# Antibody variants against a gammaproteobacterial low-complexity protein

A loop glutamine lay at the heart of this site on a low-complexity protein from Gammaproteobacteria. Around it were arginine-bearing loops and a helix presenting a tyrosine and an aspartate.

Target sequence: MTKPILHQNPLYQLLKAERVAEFNQRKARGEVKEGMLRGGDFRGLDLRELDADGLDLRDAYFRGADLRGVDFRNTQLEGASFCQAHFSGAFFPREISAEELRLSYDIGIRVRYNTR

Starting antibody Fv: VH: QVQLVESGGGVVRPGRSLRLSCAASGFTLSKSLMNWVRQAPGKGLEWVAYISYDGGSKHYRDSVKGRFTISRDDSKNTLYLQMNSLRTEDTAVYYCARKEFIRNDDDSVGFAIDVWGLGTTVTVSS VL: DIVMTQSPLSLSVTPGEPASISCRSSQSLLNGDGDNALDWYLQKPGHSPQLLIYLASNRFSGVPDRFSGSGSGTEYTLKISRVEAEDVGVYYCMQNVGIKLTFGQGTKLEIK

The two are predicted to dock like this:
């Protein structure tokens, strides 16, 4: 069983501290690299207003996170889990069906992409 | 102080209805996952129902499905349980319960029922 | 549904002596995050339940360090190193893997 990763890089640490606006500014400057957030522990964090466009959040853990209004449509989310997360008004990539999201919310499955 | 106070219990005959209320204070109900749990006289705890933050996900134990409806009114900071077609086996003290995120100093992360209401008694008898 | 089984169902303890309560589940309580989703509650006489231990071994805020939890998978234990008069009540384990919650039958702890 894979466990959430507490990454040591400064960009992950900003999100862990819920300094979302500062993260967004550094992301806009091109400072976020692929893999910096992958598999990361975001459980219980208030991530409202996160600029998720283009982020690699594959295999990330969002149990109990506040994700309201976050636009994930261009975010890599394969293998992420959203057990009892708050995501009213959020947008998800077309590859994730509503049923996959419901299962992840209800029982914590890692979402699978429909790549057809 | 975080507090949950149930009301609306009483004594009714089988087949009748009751609506339980759970008034929340010291926190915003819309930010919490909420549950109803009951305890029959002299018995253990039994989960009854669940409602998500926005009310978009509701779940019930099988024995009450179709008869009970959980709901929330965030403008009144109040949780409800509508109980229809009551049966004698529904006799219990009913608790509302908050599921909340728990963070320890050592970065351990919990998500558990941390606050229970005072309970309200429902008695269904002929 | 996940069935939770407690033993013993009743326990009488001399003050200052240890107590141990077991909880077994019909399937593993290891959740999708790699945590053992087993919580312990105490219901004192005439009161609502209160959280003692979450995720098998973490003490909730304000819970004395004489309470400890251990276990994994399908077998869990709550220990009280030195029972005090205020510890009297019914102890419940509860599985918290997903949305639906199930409780053990309860263990009544009394003082001799």
């Amino acid at each position: 069983m894979t466990k959430p990763i507490l990454h040591q890089n400064p960009l992950y640490q900003l999100l862990k501290a819920e300094r979302v606006a500062e993260f967004n500014q550094r992301k806009a400057r091109g400072e976020v690299k692929e893999g910096m957030l992958r598999g990361g522990d975001f459980r219980g964090l208030d991530l409202r207003e996160l600029d998720a466009d283009g982020l690699d959040l594959r295999d990330a853990y969002f149990r109990g996170a506040d994700l309201r209004g976050v636009d994930f449509r261009n975010t890599q989310l394969e293998g992420a889990s959203f057990c009892q997360a708050h995501f009213s008004g959020a947008f998800f990539p077309r590859e994730i069906s509503a049923e996959e999201l419901r299962l992840s919310y209800d029982i914590g499955i890692r979402v699978r992409y429909n790549t057809r | 102080q975080v507090q949950l106070v149930e009301s609306g219990g009483g004594v009714v005959r089988p087949g009748r209805s009751l609506r339980l209320s759970c008034a929340a204070s010291g926190f915003t109900l819309s930010k919490s996952l909420m549950n109803w749990v009951r305890q029959a006289p002299g018995k253990g705890l039994e989960w009854v129902a669940y409602i998500s933050y926005d009310g978009g996900s509701k779940h019930y134990r099988d024995s009450v499905k179709g008869r009970f409806t959980i709901s929330r009114d965030d403008s009144k900071n109040t949780l409800y349980l509508q109980m229809n077609s009551l049966r004698t086996e529904d006799t219990a003290v009913y608790y509302c319960a908050r599921k909340e995120f728990i963070r320890n100093d050592d970065d351990s992360v919990g998500f558990a029922i941390d606050v229970w209401g005072l309970g309200t008694t429902v008695t269904v008898s002929s | 549904d996940i069935v939770m089984t407690q033993s013993p169902l009743s326990l009488s303890v001399t003050p200052g002596e240890p107590a141990s309560i077991s909880c077994r589940s019909s399937q593993s309580l290891l959740n999708g995050d790699g945590d053992n989703a087993l919580d312990w509650y105490l219901q004192k006489p005439g009161h609502s339940p209160q959280l003692l231990i979450y995720l098998a071994s973490n003490r909730f805020s304000g819970v004395p360090d004489r309470f400890s939890g251990s276990g994994s998978g399908t077998e869990y234990t709550l220990k009280i190193s030195r029972v005090e008069a205020e510890d009297v009540g019914v102890y419940y384990c509860m599985q918290n893997v997903g949305i639906k919650l199930t409780f053990g039958q309860g263990t009544k702890l009394e003082i001799k």

All structures and outcomes here are computed predictions, plausible but untested by experiment. Binder residues carry H: (heavy chain) or L: (light chain), and target residues have no prefix. Numbering is sequential along each chain. Each round modified the parent, the best design up to that point.

## Round 1: H:Leu33Phe

H:Leu33Phe, in CDR-H1, left predicted binding essentially unchanged and was not kept. Leucine rested against Gln84, and phenylalanine also reached His86. However, H:Tyr53 switched backbone partners and H:Phe111 lost Gly64, so the larger ring seemed to trade contacts without net benefit.

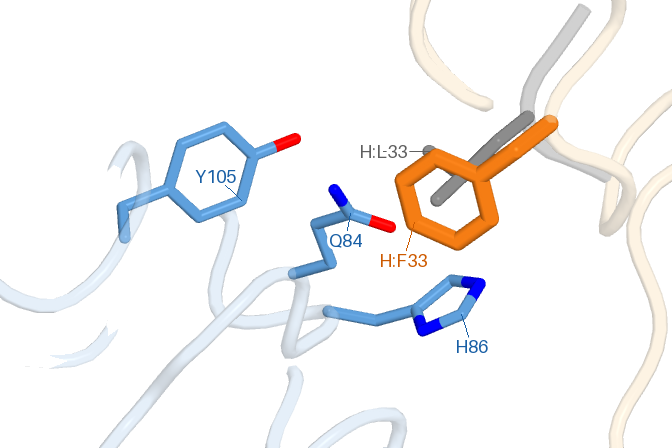
H:Leu33Phe near Gln84, His86 and Tyr105, with the old side chain gray, the new one orange and target residues blue. Each close-up shows one of several predicted models, with close polar atoms joined by dashes; the discussion ignores those that don't recur across predictions.

## Round 2: H:Lys31Gln, H:Phe101Pro, L:Gly34Leu

Combining H:Lys31Gln, H:Phe101Pro and L:Gly34Leu ranked far worse. In the parent, H:Lys31 sat near the like-charged Arg48, H:Phe101 of CDR-H3 covered Arg43 and Gly44, and the L:Gly34 backbone hydrogen-bonded to Lys3. The variant could not be placed reliably, so losing the aromatic ring was only one possible cause.

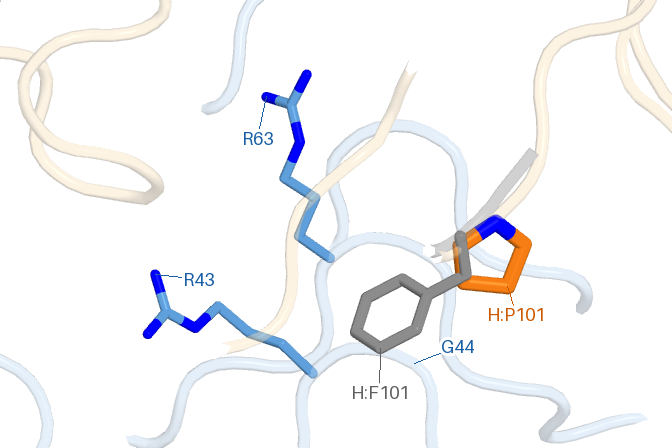
H:Phe101Pro with Arg43, Gly44 and Arg63.

## Round 3: H:Tyr53Arg

With H:Tyr53Arg in CDR-H2, predicted affinity stayed about level, and the parent stood. Tyrosine hydrogen-bonded to the Gln84 backbone and lay against Ala85 and His86. Arginine kept the His86 contact and bonded to the Gly64 backbone instead, apparently an even exchange.

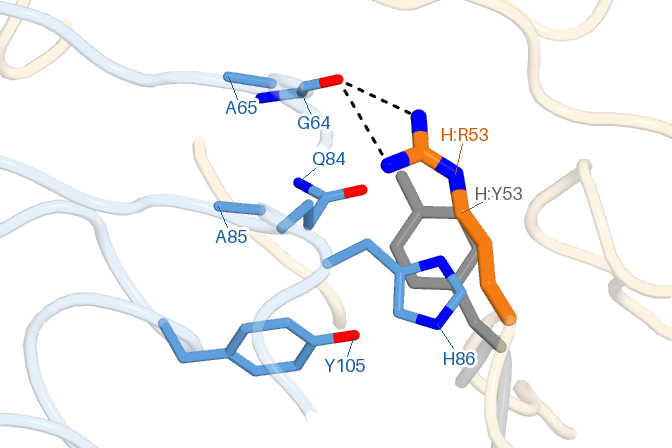
H:Tyr53Arg among Gly64, Gln84, Ala85 and His86.

## Round 4: H:Tyr50Leu, H:Ser57Met, L:Asp35Trp

H:Tyr50Leu, H:Ser57Met and L:Asp35Trp together greatly reduced predicted binding. Both heavy-chain residues had engaged Tyr105, H:Tyr50 through a hydrogen bond, while L:Asp35 in CDR-L1 formed a salt bridge with Arg43. The replacements lacked that hydroxyl and charge, but no dependable pose emerged to show what mattered.

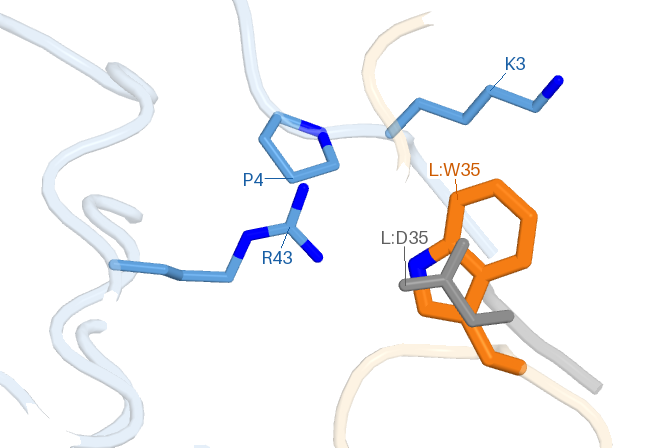
L:Asp35Trp with Lys3, Pro4 and Arg43.

## Round 5: H:Ser52Phe, H:Lys99Tyr

The pair H:Ser52Phe and H:Lys99Tyr ranked much worse than the parent. The CDR-H2 serine had touched Tyr105, and the CDR-H3 lysine had hydrogen-bonded to Gln84. Bulky rings may have crowded this region, although the variant's placement was too uncertain to tell.

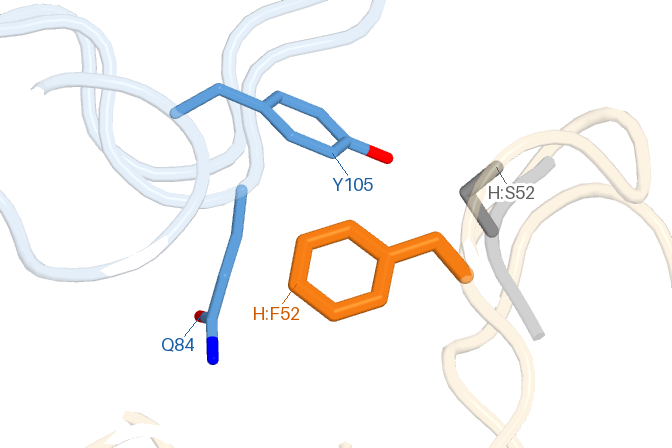
H:Ser52Phe beside Gln84 and Tyr105.

## Round 6: L:Ile99Val

L:Ile99Val, in CDR-L3, greatly improved predicted binding and gave the new parent. Valine preserved isoleucine's packing against Gln84, Tyr105 and Asp106 and added a backbone-to-backbone hydrogen bond with Asp106. H:His59 also gained a hydrogen bond to Asp106. Trimming one carbon probably let the loop settle closer to the helix.

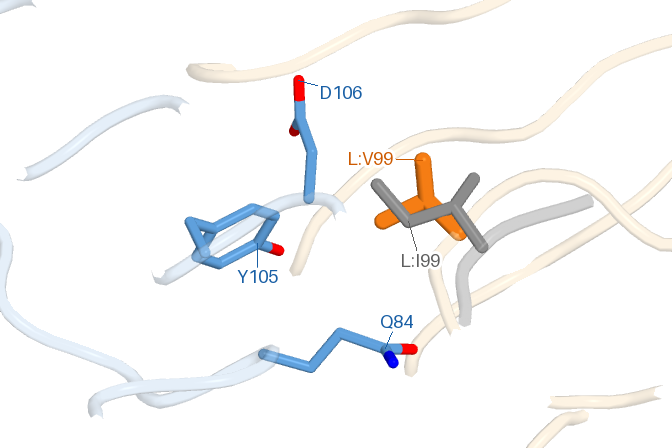
L:Ile99Val with Gln84, Tyr105 and Asp106.

## Round 7: H:Phe101Tyr

After H:Phe101Tyr, predicted affinity was far lower. Phenylalanine in this parent spanned Arg43, Gly44, Arg63 and Gly64. Tyrosine hydrogen-bonded to the Arg43 backbone but lost Arg63 and Gly64, suggesting that accommodating the hydroxyl pulled the ring out of a snug seat.

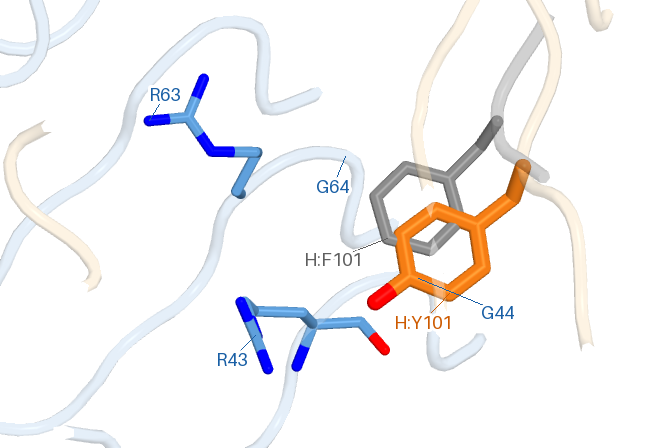
H:Phe101Tyr among Arg43, Gly44, Arg63 and Gly64.

## Round 8: H:Tyr50Leu, L:Asn31Gln, L:Asp33Glu

A variant carrying H:Tyr50Leu, L:Asn31Gln and L:Asp33Glu ranked far worse. Previously, H:Tyr50 held Tyr105, L:Asn31 grazed Arg63, and L:Asp33 lay against Tyr61 while forming salt bridges with Arg43 and Arg63. Longer CDR-L1 side chains might have misaligned this pairing, or the missing tyrosine might have mattered. No trustworthy pose was obtained.

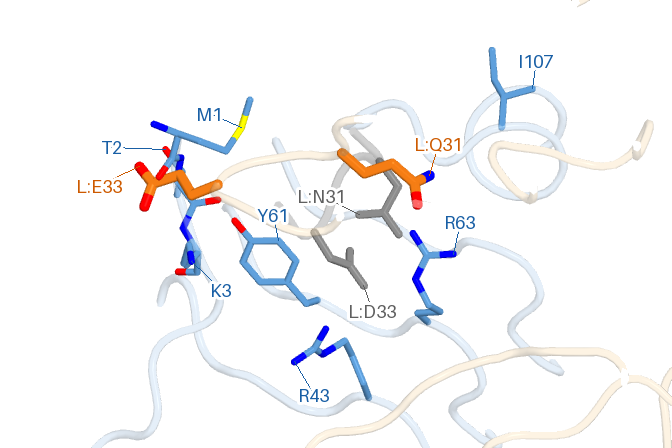
L:Asp33Glu and L:Asn31Gln with Arg43, Tyr61 and Arg63.

## Round 9: H:Tyr53Gln, H:Arg103Glu, H:Val109Ala

H:Tyr53Gln, H:Arg103Glu and H:Val109Ala jointly reduced predicted binding. Glutamine retained the Gln84 and His86 contacts and added a hydrogen bond to Tyr105. In CDR-H3, glutamate removed a positive charge near Lys16 but lost arginine's bond to the Arg43 backbone, and alanine gave up most of valine's packing there. A looser hold on Arg43 was a plausible cause, despite a new bond to it from H:Asp107.

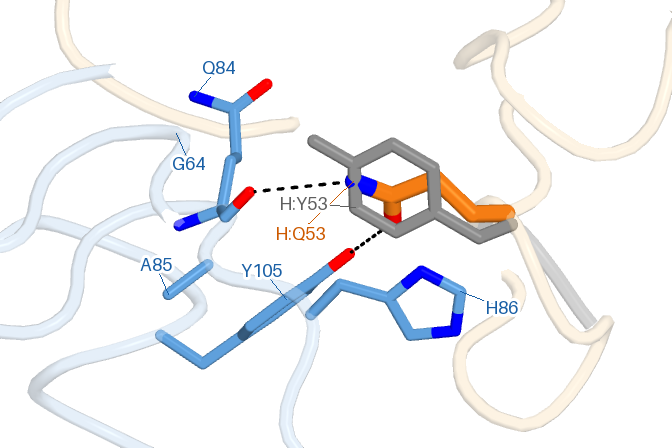
H:Tyr53Gln near Gln84, His86 and Tyr105.

## Round 10: H:Ser32Tyr, H:Ile113Leu, L:Gly32Pro

With H:Ser32Tyr, H:Ile113Leu and L:Gly32Pro, the design ranked better, and all three were carried forward. The heavy-chain positions, in CDR-H1 and CDR-H3, had no persistent target contact before or after. In CDR-L1, proline settled on Gly108, which glycine had only brushed. This round alone could not assign the credit.

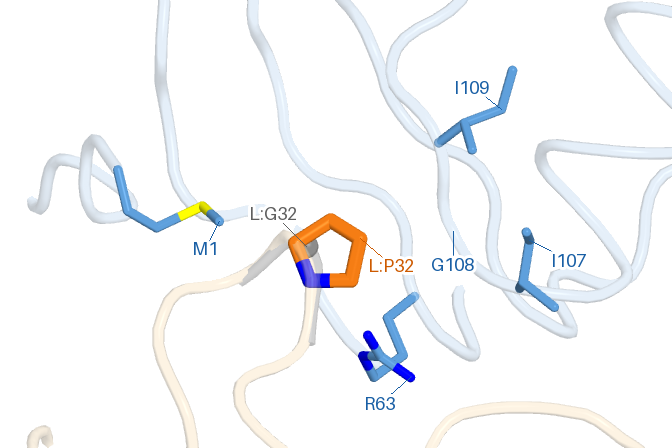
L:Gly32Pro beside Ile107, Gly108 and Ile109.

## Round 11: H:Tyr50Phe, H:Asp106Tyr, L:Gly98Arg

H:Tyr50Phe, H:Asp106Tyr and L:Gly98Arg sharply lowered predicted affinity. Phenylalanine still touched Tyr105 but lost the hydrogen bond to it and the packing on Gln84. H:Tyr106, like the aspartate, made no lasting contact, and L:Arg98 lost glycine's faint ones. Neighbouring L:Val99 gave up its Tyr105 packing and Asp106 backbone bond, so the missing hydroxyl, a displaced CDR-L3, or both may have been responsible.

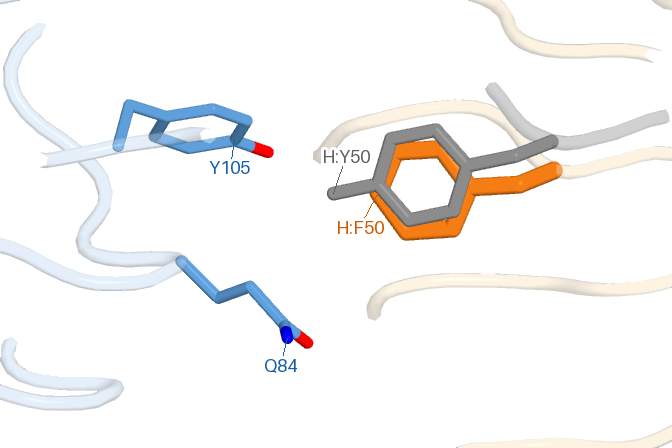
H:Tyr50Phe with Gln84 and Tyr105.

## Round 12: L:Pro32Gly

The reversion L:Pro32Gly ranked about the same, so proline stayed. Its packing on Gly108 gave way to glancing contacts at little cost. The gain in round 10 therefore probably came from H:Tyr32, H:Leu113 or both, in a way that target contacts did not explain.

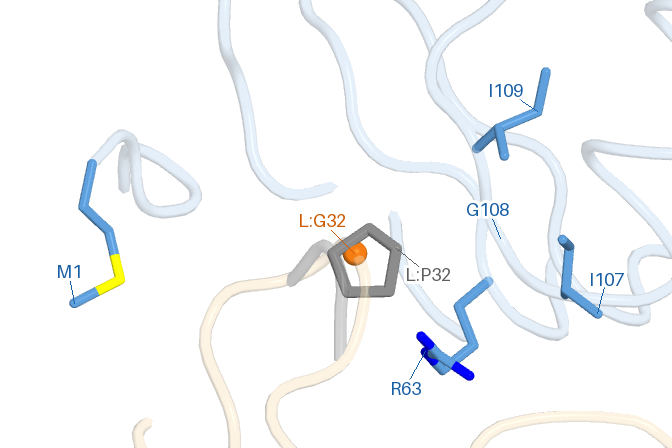
L:Pro32Gly beside Ile107, Gly108 and Ile109.

## Round 13: H:Ser57Thr, H:His59Arg

The CDR-H2 substitutions H:Ser57Thr and H:His59Arg left predicted binding roughly unchanged and were not adopted. Threonine met Tyr105 as serine had. Arginine replaced histidine's hydrogen bond to Asp106 with a salt bridge but also approached Arg102, where repulsion may have cancelled the benefit.

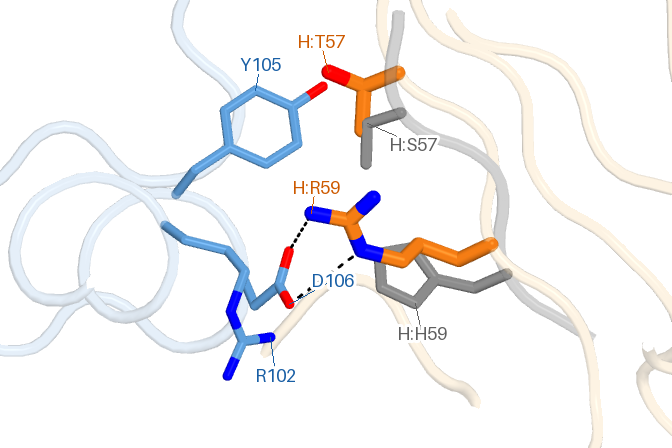
H:His59Arg and H:Ser57Thr with Arg102, Tyr105 and Asp106.

## Round 14: H:Tyr53Gln, H:Phe101Asn, L:Gly34Leu

For H:Tyr53Gln with H:Phe101Asn and L:Gly34Leu, predicted affinity was much lower. Glutamine behaved as in round 9, and leucine reached Thr2 and Lys3 where glycine had skimmed Met1. Asparagine bonded to the Gly64 backbone but lost phenylalanine's packing on Arg43 and Arg63. Given round 7, that loss was the likeliest cause, though it was not isolated.

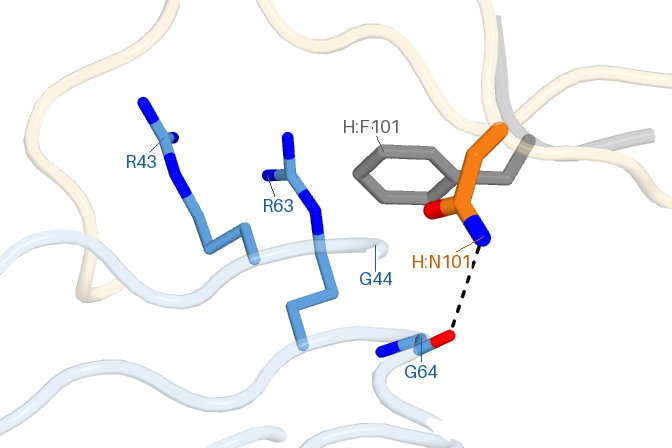
H:Phe101Asn among Arg43, Gly44, Arg63 and Gly64.

## Round 15: H:Val109Ser

H:Val109Ser ranked about level with the parent, which was retained. Valine had leaned on Arg43, whereas serine hardly reached it, and H:Phe101 slipped off Gly64. Valine's hydrophobic contact thus appeared to contribute little.

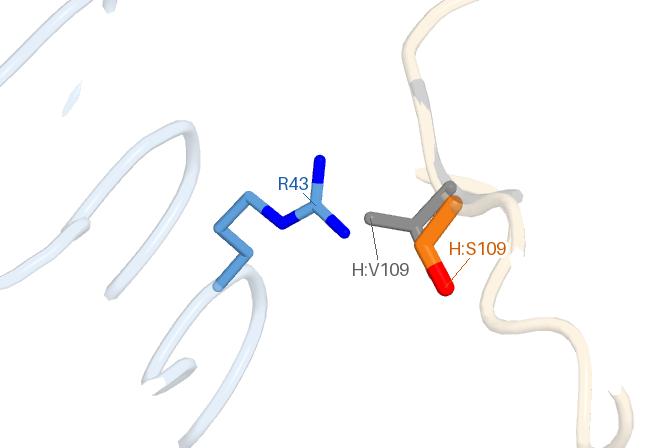
H:Val109Ser next to Arg43.

## Round 16: H:Val109Pro, L:Pro32His

Together, H:Val109Pro and L:Pro32His gave higher predicted affinity, and both entered the parent. H:Pro109 maintained valine's contact with Arg43 and may have stiffened CDR-H3. L:His32 kept the packing on Gly108, extended it to Ile109 and hydrogen-bonded to the Ile107 backbone, as a polar ring can. Either substitution could have supplied the gain.

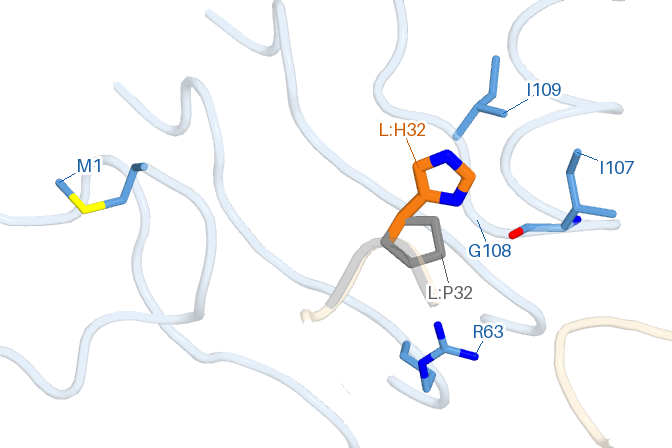
L:Pro32His beside Ile107, Gly108 and Ile109.

## Round 17: L:Val99Tyr

L:Val99Tyr reduced predicted binding. Tyrosine preserved valine's packing and backbone bond with Asp106 but lost Gln84 and Tyr105, and H:Tyr50 no longer packed against Tyr105. Like isoleucine, it seemed to fit this space less well than the smaller valine.

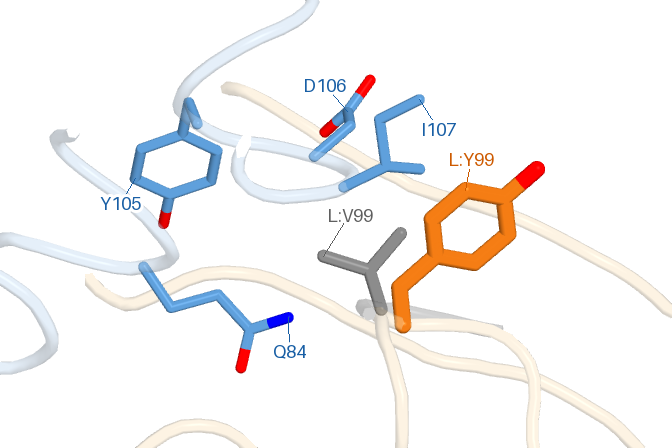
L:Val99Tyr with Gln84, Tyr105, Asp106 and Ile107.

## The best-ranked design

The design from round 16 was best overall and ranked far better than the start. It differed by H:Ser32Tyr, H:Val109Pro, H:Ile113Leu, L:Gly32His and L:Ile99Val, and its interface was modelled with confidence.

Its sequence: VH: QVQLVESGGGVVRPGRSLRLSCAASGFTLSKYLMNWVRQAPGKGLEWVAYISYDGGSKHYRDSVKGRFTISRDDSKNTLYLQMNSLRTEDTAVYYCARKEFIRNDDDSPGFALDVWGLGTTVTVSS VL: DIVMTQSPLSLSVTPGEPASISCRSSQSLLNHDGDNALDWYLQKPGHSPQLLIYLASNRFSGVPDRFSGSGSGTEYTLKISRVEAEDVGVYYCMQNVGVKLTFGQGTKLEIK

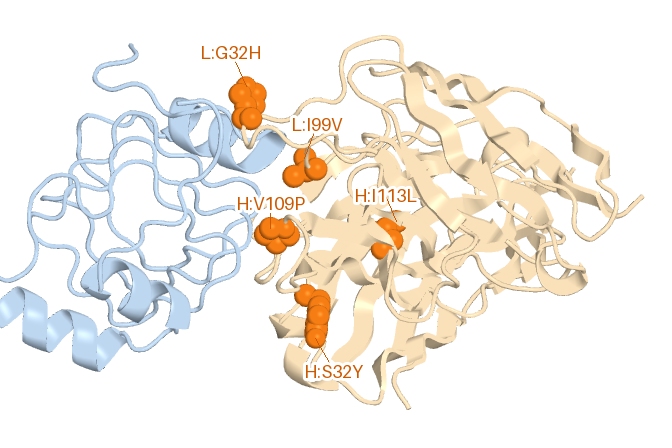
The whole final complex, with the target pale blue, the binder pale orange and side chains differing from the start as orange spheres.

## What this target wants from a binder

Around Gln84, Tyr105 and Asp106, the predictions favoured compact, hydrophobic L:Val99, accompanied by hydrogen-bonding side chains at H:Tyr50, H:His59 and H:Lys99. Around Arg43 and Arg63, they favoured the plain aromatic ring of H:Phe101, alongside H:Phe111 and the short acids L:Asp33 and L:Asp35. Single substitutions supported L:Val99 and H:Phe101 directly, while the other preferences rested on contacts or grouped changes.

The edges were more permissive. H:Leu33, H:Tyr53 and H:Ser57 accepted alternatives, as did H:His59, and the predictions favoured L:His32 paired with H:Pro109.

The changes to avoid were extra bulk at L:Val99, a polar group at H:Phe101 and, less certainly, replacing H:Tyr50 or the CDR-L1 acids, or putting rings at H:Ser52 and H:Lys99. Overall, the predictions favoured new hydrogen bonds when the existing packing survived.